A binder at this site on phosphoribosyl-ATP diphosphatase from Gammaproteobacteria faced a mixed chemical problem. Aromatic side chains lay beside a polar loop and a dense patch of carboxylates. Covering nonpolar surface is generally favorable, but covering polar groups strips away their water and usually calls for replacement partners.

Target sequence: FTLYGAHRDLPPSLLRQRQMCLRDSGATPNQWLFLYQLEQFLAERKSADPETSYTAKLYASGTKRIAQKVGEEGVETALAATVHDRFELTNEASDLMYHLLVLLQDQDLDLTTVIENLRKRHQ

Starting minibinder, 65 residues: GPFDVAAFFRSYDAPIDLSFAGHDAIKNRDLSPEELEELARFAREYGFDRLAERAERQKRRKEAQ

The predicted pose of the binder on its target:
Amino acid sequence: FTLYGAHRDLPPSLLRQRQMCLRDSGATPNQWLFLYQLEQFLAERKSADPETSYTAKLYASGTKRIAQKVGEEGVETALAATVHDRFELTNEASDLMYHLLVLLQDQDLDLTTVIENLRKRHQ
Amino acid sequence: GPFDVAAFFRSYDAPIDLSFAGHDAIKNRDLSPEELEELARFAREYGFDRLAERAERQKRRKEAQ
Repeated sequence: FTLYGAHRDLPPSLLRQRQMCLRDSGATPNQWLFLYQLEQFLAERKSADPETSYTAKLYASGTKRIAQKVGEEGVETALAATVHDRFELTNEASDLMYHLLVLLQDQDLDLTTVIENLRKRHQ
Repeated sequence: GPFDVAAFFRSYDAPIDLSFAGHDAIKNRDLSPEELEELARFAREYGFDRLAERAERQKRRKEAQ
């Protein structure tokens, strides 16, 4: 399928260059860099076609709909935890994180803003 | 009418959009066990093993009802 294969067509040297840049800029070569990468990708989806981008469709649906998704995923995360379903808890937490990142972008904020706020509290 | 899984997988232009749309569909579209089985098959072909596993679990949950 053309959509799935698009990223597989990138030359290996270009992929390595992007990975090296992210590692150098992040100073932490671990899975936490993926959250930054995901956020950048989600920000780019603001301009994508709502007919072919689930994320662009979320942005187009408006702040109230995005906020509703965040609330829904938050409740589902809590429910999964209370029934000790670690598989669903992982998925619900992932769904929650995705929608929270979209909500922040919708409001011209980002995860860095939230992290800095938390860092200031920790002093 | 039934949920057209093959058309669903063709309708998104980026893998991450398809993945999250798939997770949303499992939770919110009230898919039949048959539709969930088909979604899991397509998800595995696309390399979305976590999506496929979630669909398979939801299928079993619905069959137990």

All structures and binding changes described here were predicted by a computational model, and none was observed experimentally. Each candidate was made from the working design, the best variant up to that point, and compared with it.

The first candidate carried Arg54Gln in binder helix 4. The arginine had rested against target Phe87 and Asn91 and formed salt bridges with Glu88, Glu92 and Asp95. Predicted affinity fell. Glutamine only grazed Phe87 and Asn91, and the binder shifted, bringing its Arg50 against those residues while its Asp24 lost a hydrogen bond to target Tyr54. A neutral amide was probably a poor substitute for a positive charge among so many carboxylates.

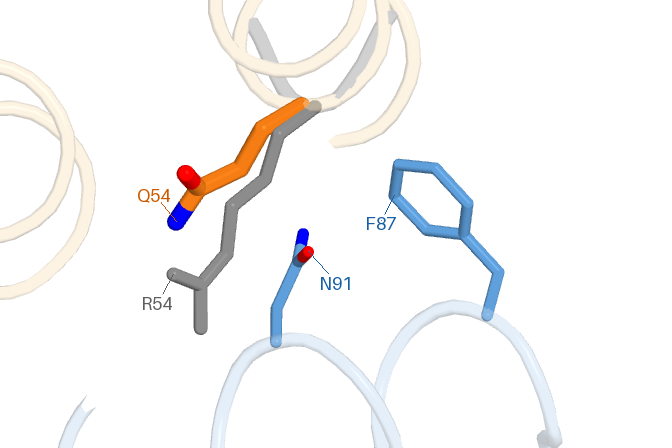
Arg54Gln near target Phe87 and Asn91, with the old binder laid onto the new pose, the old side chain gray, the new one orange and target residues blue. These views use one predicted model apiece and draw its polar contacts as dashes; the text goes by what most predictions agree on, which may be fewer bonds.

Arg57Tyr, a turn further along, replaced an arginine that paired with target Asp85 and lay against Phe87. This candidate came out ahead in the prediction and became the working design. Tyrosine hydrogen-bonded to Asp85 and packed against both Phe87 and Glu88 of the target. Its ring likely offered a broader packing surface, while its hydroxyl still gave the carboxylate a partner.

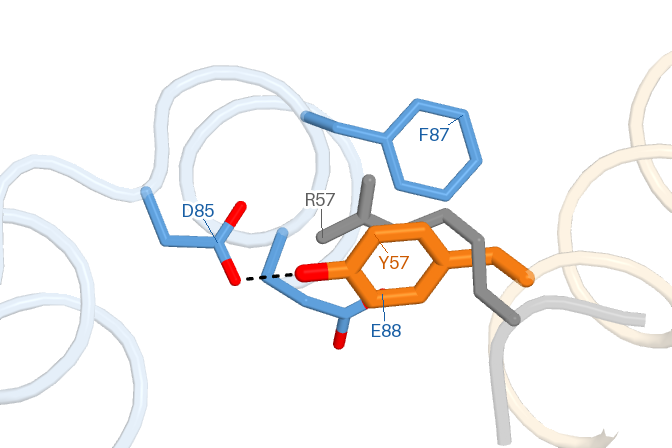
Arg57Tyr beside target Asp85, Phe87 and Glu88.

In binder helix 2, Lys27Tyr changed a lysine that formed salt bridges with target Glu73, Glu76, Glu92 and Asp95. The predicted loss was large. The model could not place the binder reliably, leaving no new contacts to interpret. A bulky, neutral ring presumably could not balance the clustered negative charge as the lysine's ammonium group had.

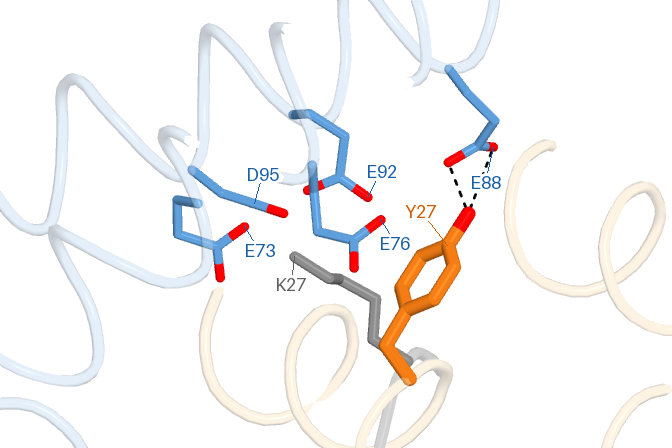
Lys27Tyr with target Glu73, Glu76, Glu88, Glu92 and Asp95.

His23Trp enlarged a helix 2 residue that only brushed target Asn91 and Asp95. Predicted affinity fell sharply, and no dependable binding arrangement emerged. Light contact need not mean spare room, and the indole may have been too large for this space.

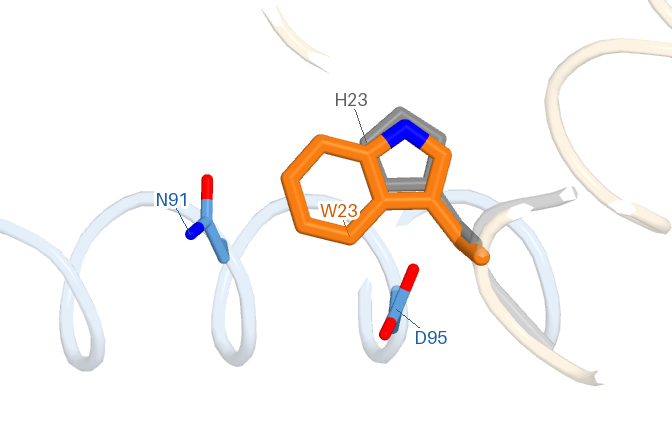
His23Trp near target Asn91 and Asp95.

Tyr12Thr/Asp17Leu/Arg54Tyr altered separate parts of the binder. Its Tyr12 had leaned on target Ser53 and Tyr54, its Asp17 had bonded to target Arg45 and the Ser53 to Thr55 stretch, and its Arg54 had engaged target Phe87, Asn91 and the acidic patch. The candidate came out far behind in the prediction, with its placement uncertain. Lost polar bonds were a plausible cause, but the combination could not show which mutation mattered.

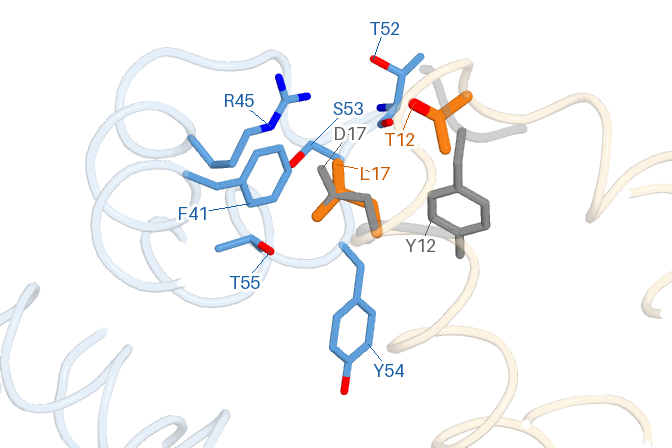
Asp17Leu and Tyr12Thr laid onto the earlier design's pose, near target Phe41, Arg45 and Thr52 to Thr55.

Asp17Leu was then tried alone. The aspartate had formed a salt bridge with target Arg45, hydrogen-bonded to Ser53, Thr55 and the backbone of Tyr54 and Thr55, and touched Phe41, Ser53 and Tyr54. A large predicted loss followed, again without a trustworthy pose. Leucine is similar in size, but its side chain accepts no hydrogen bonds, so it probably left this polar pocket unsatisfied. This mutation was enough to produce a loss like the preceding one, though that did not make its former companions harmless.

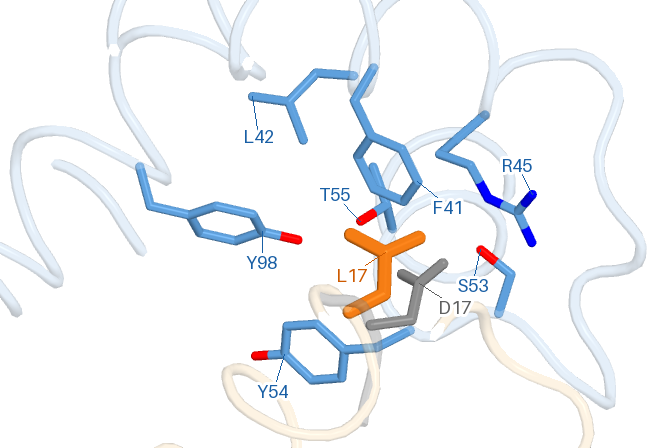
Asp17Leu laid onto the earlier design's pose, with target residues including Arg45, Ser53, Tyr54 and Thr55.

The next candidate was Asp13Asn/Tyr57Ile/Arg61His. Asp13, in a binder loop, had paired with target Arg45 and held Thr52 through packing and hydrogen bonds. Binder Tyr57 had contacted target Asp85, Phe87 and Glu88, while binder Arg61 had only skimmed Asp85 and Glu88. Predicted affinity fell steeply. In a shifted pose, asparagine kept the Thr52 contacts without the salt bridge, isoleucine retained only Phe87, and histidine found no lasting partner. The lost bonds to Arg45 and Asp85 may both have contributed.

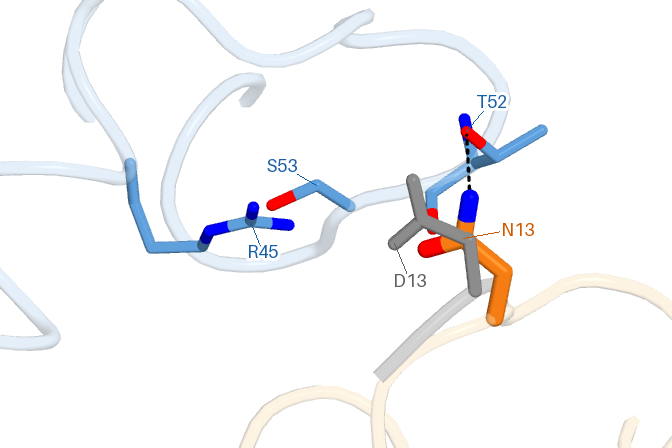
Asp13Asn beside target Arg45, Thr52 and Ser53.

Tyr12Ala removed the ring with which the binder loop covered target Ser53 and Tyr54. It came out behind in the prediction. Alanine scarcely reached target Thr52, the binder moved, and its Asp13 lost a hydrogen bond to that threonine. The tyrosine therefore seemed both to supply packing and to steady its neighbor.

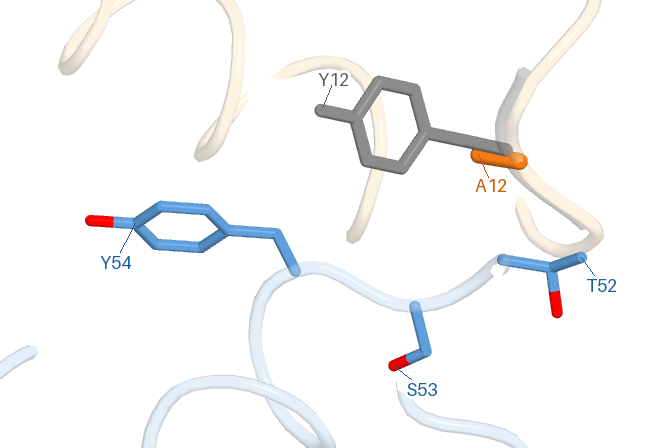
Tyr12Ala with target Thr52, Ser53 and Tyr54.

Ile16Leu moved the branch point of a helix 2 side chain that sat against target Leu38 and Phe41. The result was a predicted gain, and the mutation joined Arg57Tyr in the working design. The binder settled differently, with leucine packing against Phe41 alone, so the contacts did not explain the gain. Leucine's greater preference for helices may have helped.

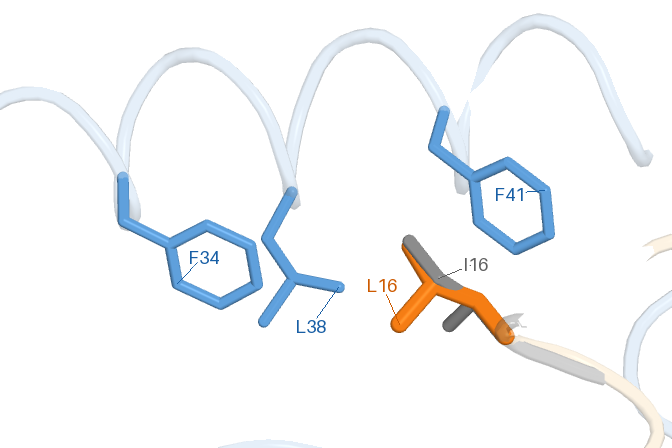
Ile16Leu near target Phe34, Leu38 and Phe41.

His23Trp was tried on this updated design, where the histidine still made only glancing contact with target Asn91 and Asp95. The candidate landed far behind in the prediction. Tryptophan packed against Asn91, but the binder was displaced: its Asp24 lost the salt bridge to target Lys69, its Glu53 left target Phe87, and its Arg54 left Asn91. This supported the idea that the indole crowded the interface.

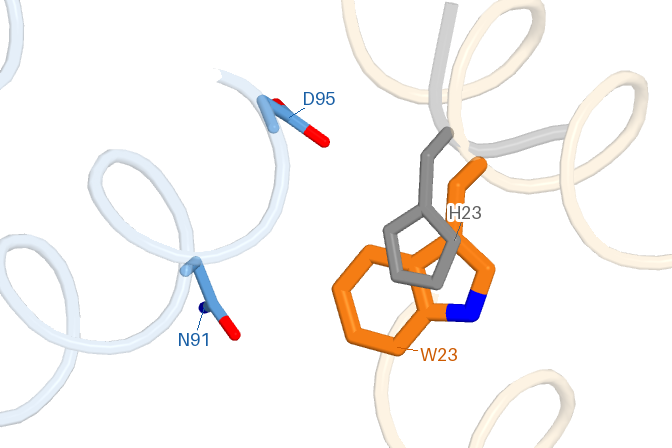
His23Trp alongside target Asn91 and Asp95.

Asp13Ala/Phe20Ser/Lys27Arg changed the binder's link to target Arg45 and Thr52, the ring lying against target Leu38, Tyr54 and Tyr98, and the lysine in the acidic patch. There was a large predicted loss, and the model settled on no reliable complex. Alanine removed a charge and serine removed nonpolar bulk, either of which could have been costly. Whether arginine alone could replace the lysine stayed unknown.

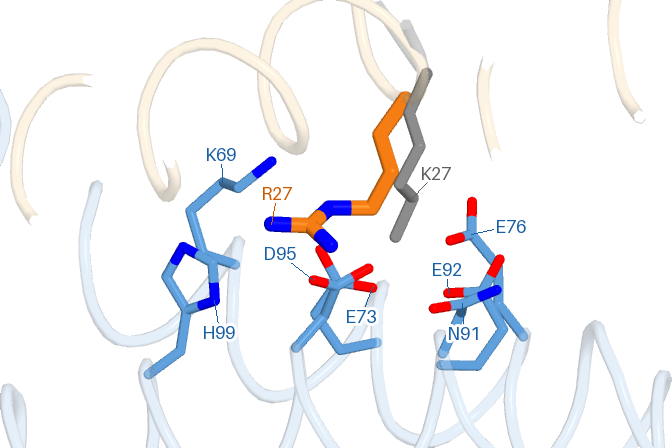
Lys27Arg laid onto the earlier design's pose, with target residues including Glu73, Glu76, Glu92 and Asp95.

Phe20Leu put a branched aliphatic group in place of the ring that met target Leu38, Tyr54 and Tyr98. Predicted affinity fell a long way. Leucine still touched both tyrosines but no longer reached Leu38. Being hydrophobic was evidently not enough here, and the side chain's shape or reach probably mattered too.

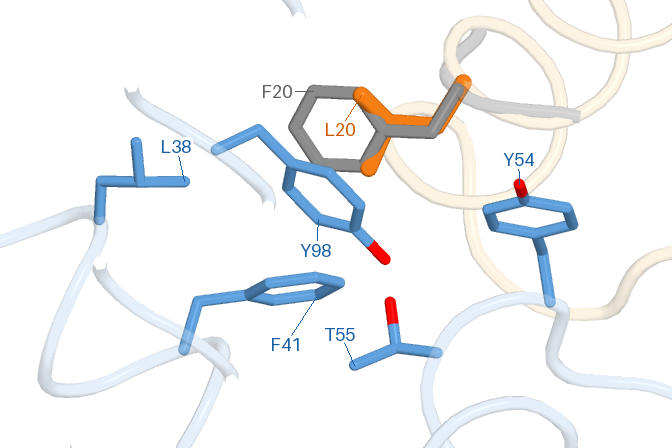
Phe20Leu among target Leu38, Phe41, Tyr54, Thr55 and Tyr98.

Asp24Gln neutralized a helix 2 residue that paired with target Lys69 and both touched and hydrogen-bonded to target Tyr54. Predicted affinity was essentially unchanged, and the working design kept its aspartate. Glutamine hydrogen-bonded to target Lys69 and Glu73 and packed against Tyr54 and His99, while binder Phe20 lost contact with that tyrosine. The new interactions appeared roughly to offset those given up.

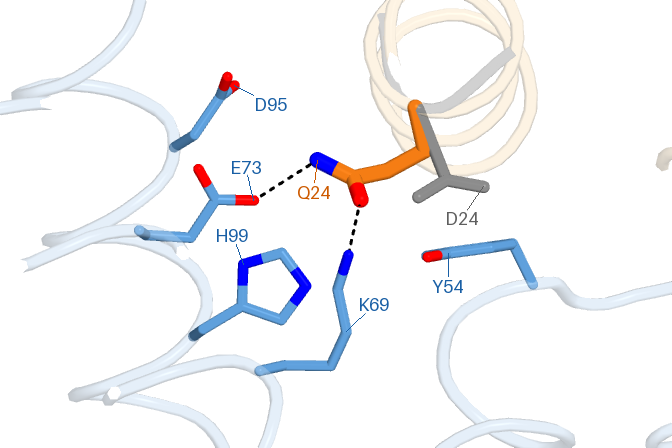
Asp24Gln near target Tyr54, Lys69, Glu73 and His99, with the old binder laid onto the new pose.

Phe20Met/Glu45Ser/Phe48Leu combined another replacement of the ring facing target Leu38, Tyr54 and Tyr98 with changes in binder helix 3 and a loop, at positions lacking persistent target contact. Predicted affinity rose, and all three mutations entered the working design. Methionine lay against both tyrosines, while the other new residues stayed out of steady contact. As the pose adjusted, binder Leu16 gained target Tyr98, binder Asp17 left target Phe41, and binder Asp24 lost its hydrogen bond to target Tyr54.

Methionine had the same partners as leucine at position 20, so losing target Leu38 could hardly be the whole explanation for the earlier result. A flexible, unbranched chain may have fitted better, but the gain could also have come from the other mutations acting on the binder's fold.

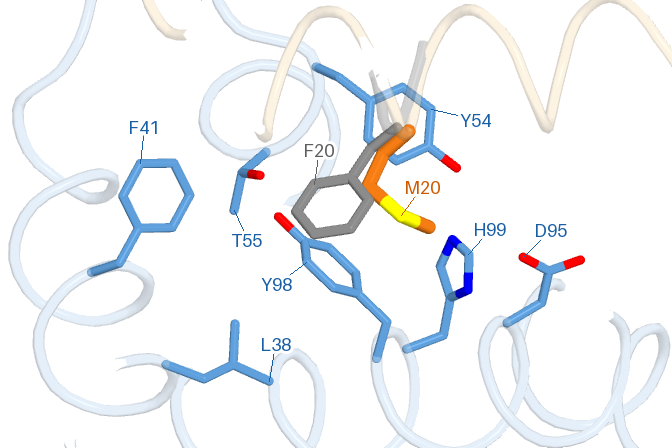
Phe20Met with target residues including Leu38, Phe41, Tyr54 and Tyr98.

Asp13Gly deleted the binder side chain that bridged to target Arg45 and hydrogen-bonded to Thr52. The predicted loss was substantial. Glycine kept only the backbone hydrogen bond to Thr52, which binder Tyr12 now also touched. Either the missing side-chain contacts or a more mobile loop could have been responsible.

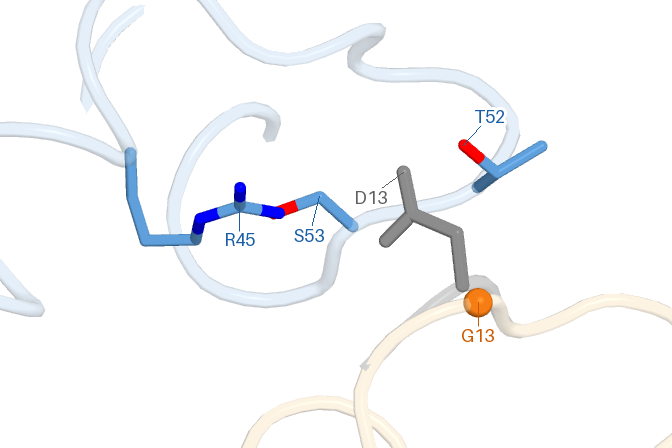
Asp13Gly near target Arg45, Thr52 and Ser53.

Lys27Glu/Glu53Met/Arg61Phe reversed the charge of the lysine paired with target Glu73, Glu92 and Asp95, and also replaced a glutamate resting on target Phe87 and an arginine grazing Asp85 and Glu88. This candidate came out behind in the prediction. Binder Glu27 sat close to the same carboxylates and to target Glu76, methionine kept the Phe87 contact, and phenylalanine had no stable partner. Binder Arg54 also came away from Phe87. Charge repulsion was the likeliest cost, although it was not isolated, and the contacts did not explain why the loss was smaller than with Lys27Tyr.

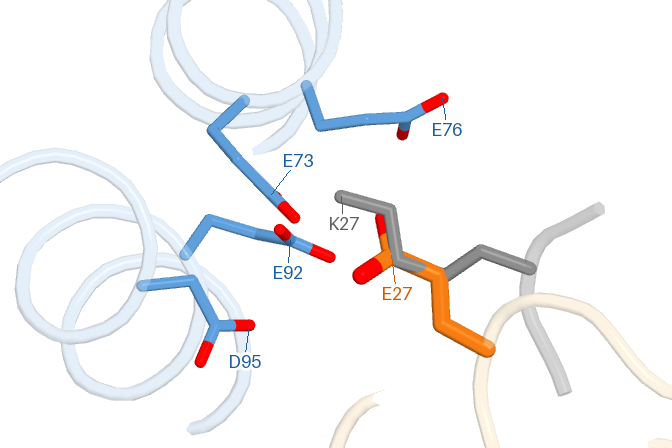
Lys27Glu facing target Glu73, Glu76, Glu92 and Asp95.

Asp13Lys reversed the charge of the binder loop residue that engaged target Arg45 and Thr52. Predicted affinity stayed about level, and the mutation was not carried forward. Like glycine, lysine retained only the backbone hydrogen bond to Thr52. The salt bridge thus appeared dispensable, and glycine's flexibility became the more plausible explanation for the loss with Asp13Gly.

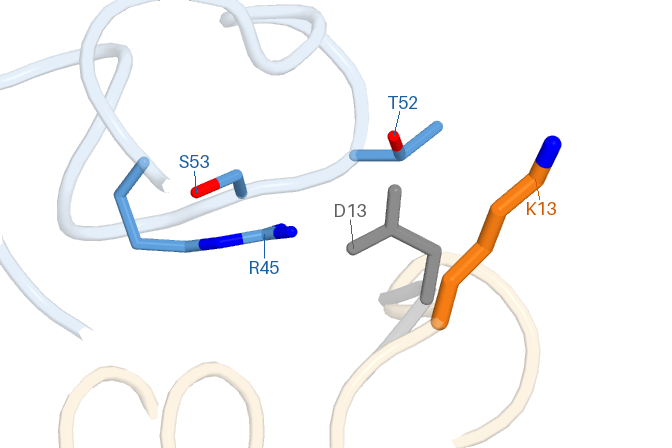
Asp13Lys beside target Arg45, Thr52 and Ser53.

Leu16Val/Asp24Val/Arg54His replaced the leucine on target Phe41 and Tyr98, the aspartate at target Tyr54 and Lys69, and the arginine spanning target Phe87, Asn91 and the acidic patch. Predicted affinity fell heavily. Binder Val16 kept its partners, but Val24 lost the Lys69 salt bridge and His54 retained only Asn91. Binder Tyr57 also lost contact with target Glu88. The missing charge pairs probably mattered, consistent with Arg54Gln, though no single mutation could be blamed.

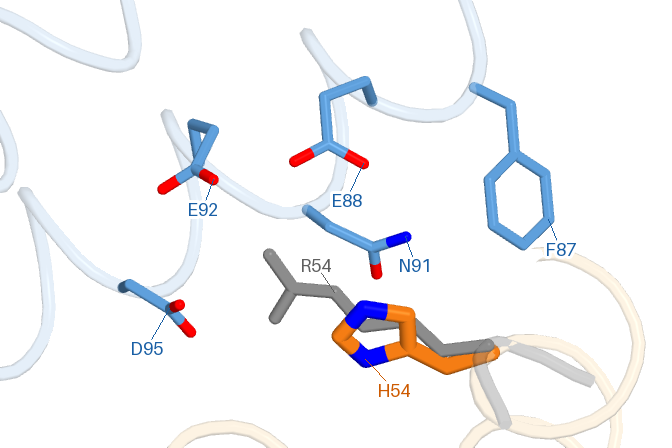
Arg54His with target Phe87, Glu88, Asn91, Glu92 and Asp95.

The best design overall carried Ile16Leu/Phe20Met/Glu45Ser/Phe48Leu/Arg57Tyr. It came out far ahead of the start in the prediction, with a confidently modelled interface.

Its sequence: GPFDVAAFFRSYDAPLDLSMAGHDAIKNRDLSPEELEELARFARSYGLDRLAERAEYQKRRKEAQ

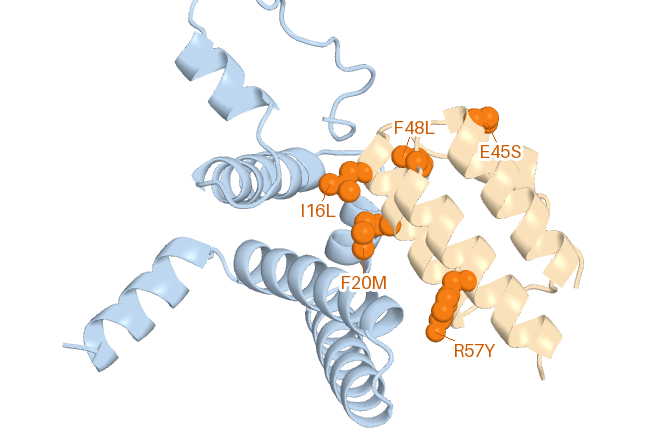
The whole final complex, with the target pale blue, the binder pale orange and side chains that differ from the start shown as orange spheres.

The predictions favored a binder that matched each region's chemistry. Positive side chains at binder positions 27 and 54, lysine and arginine respectively, suited the target's acidic patch around Glu92 and Asp95. Binder Asp17 suited the polar pocket formed by target Arg45 and Ser53 to Thr55. The target's aromatic surfaces were best met by binder Tyr12 on target Tyr54, Leu16 on target Phe41, and Tyr57 on target Phe87, with its hydroxyl reaching Asp85. Binder position 20 accommodated phenylalanine or, with its accompanying mutations, methionine against target Tyr54 and Tyr98.

Some salt bridges were negotiable, since the binder tolerated Lys13 or Gln24 with little predicted change. The predictions argued against glycine at binder position 13, alanine at 12, leucine at 17 or 20, tryptophan at 23, and giving up the positive charge at 27 or 54.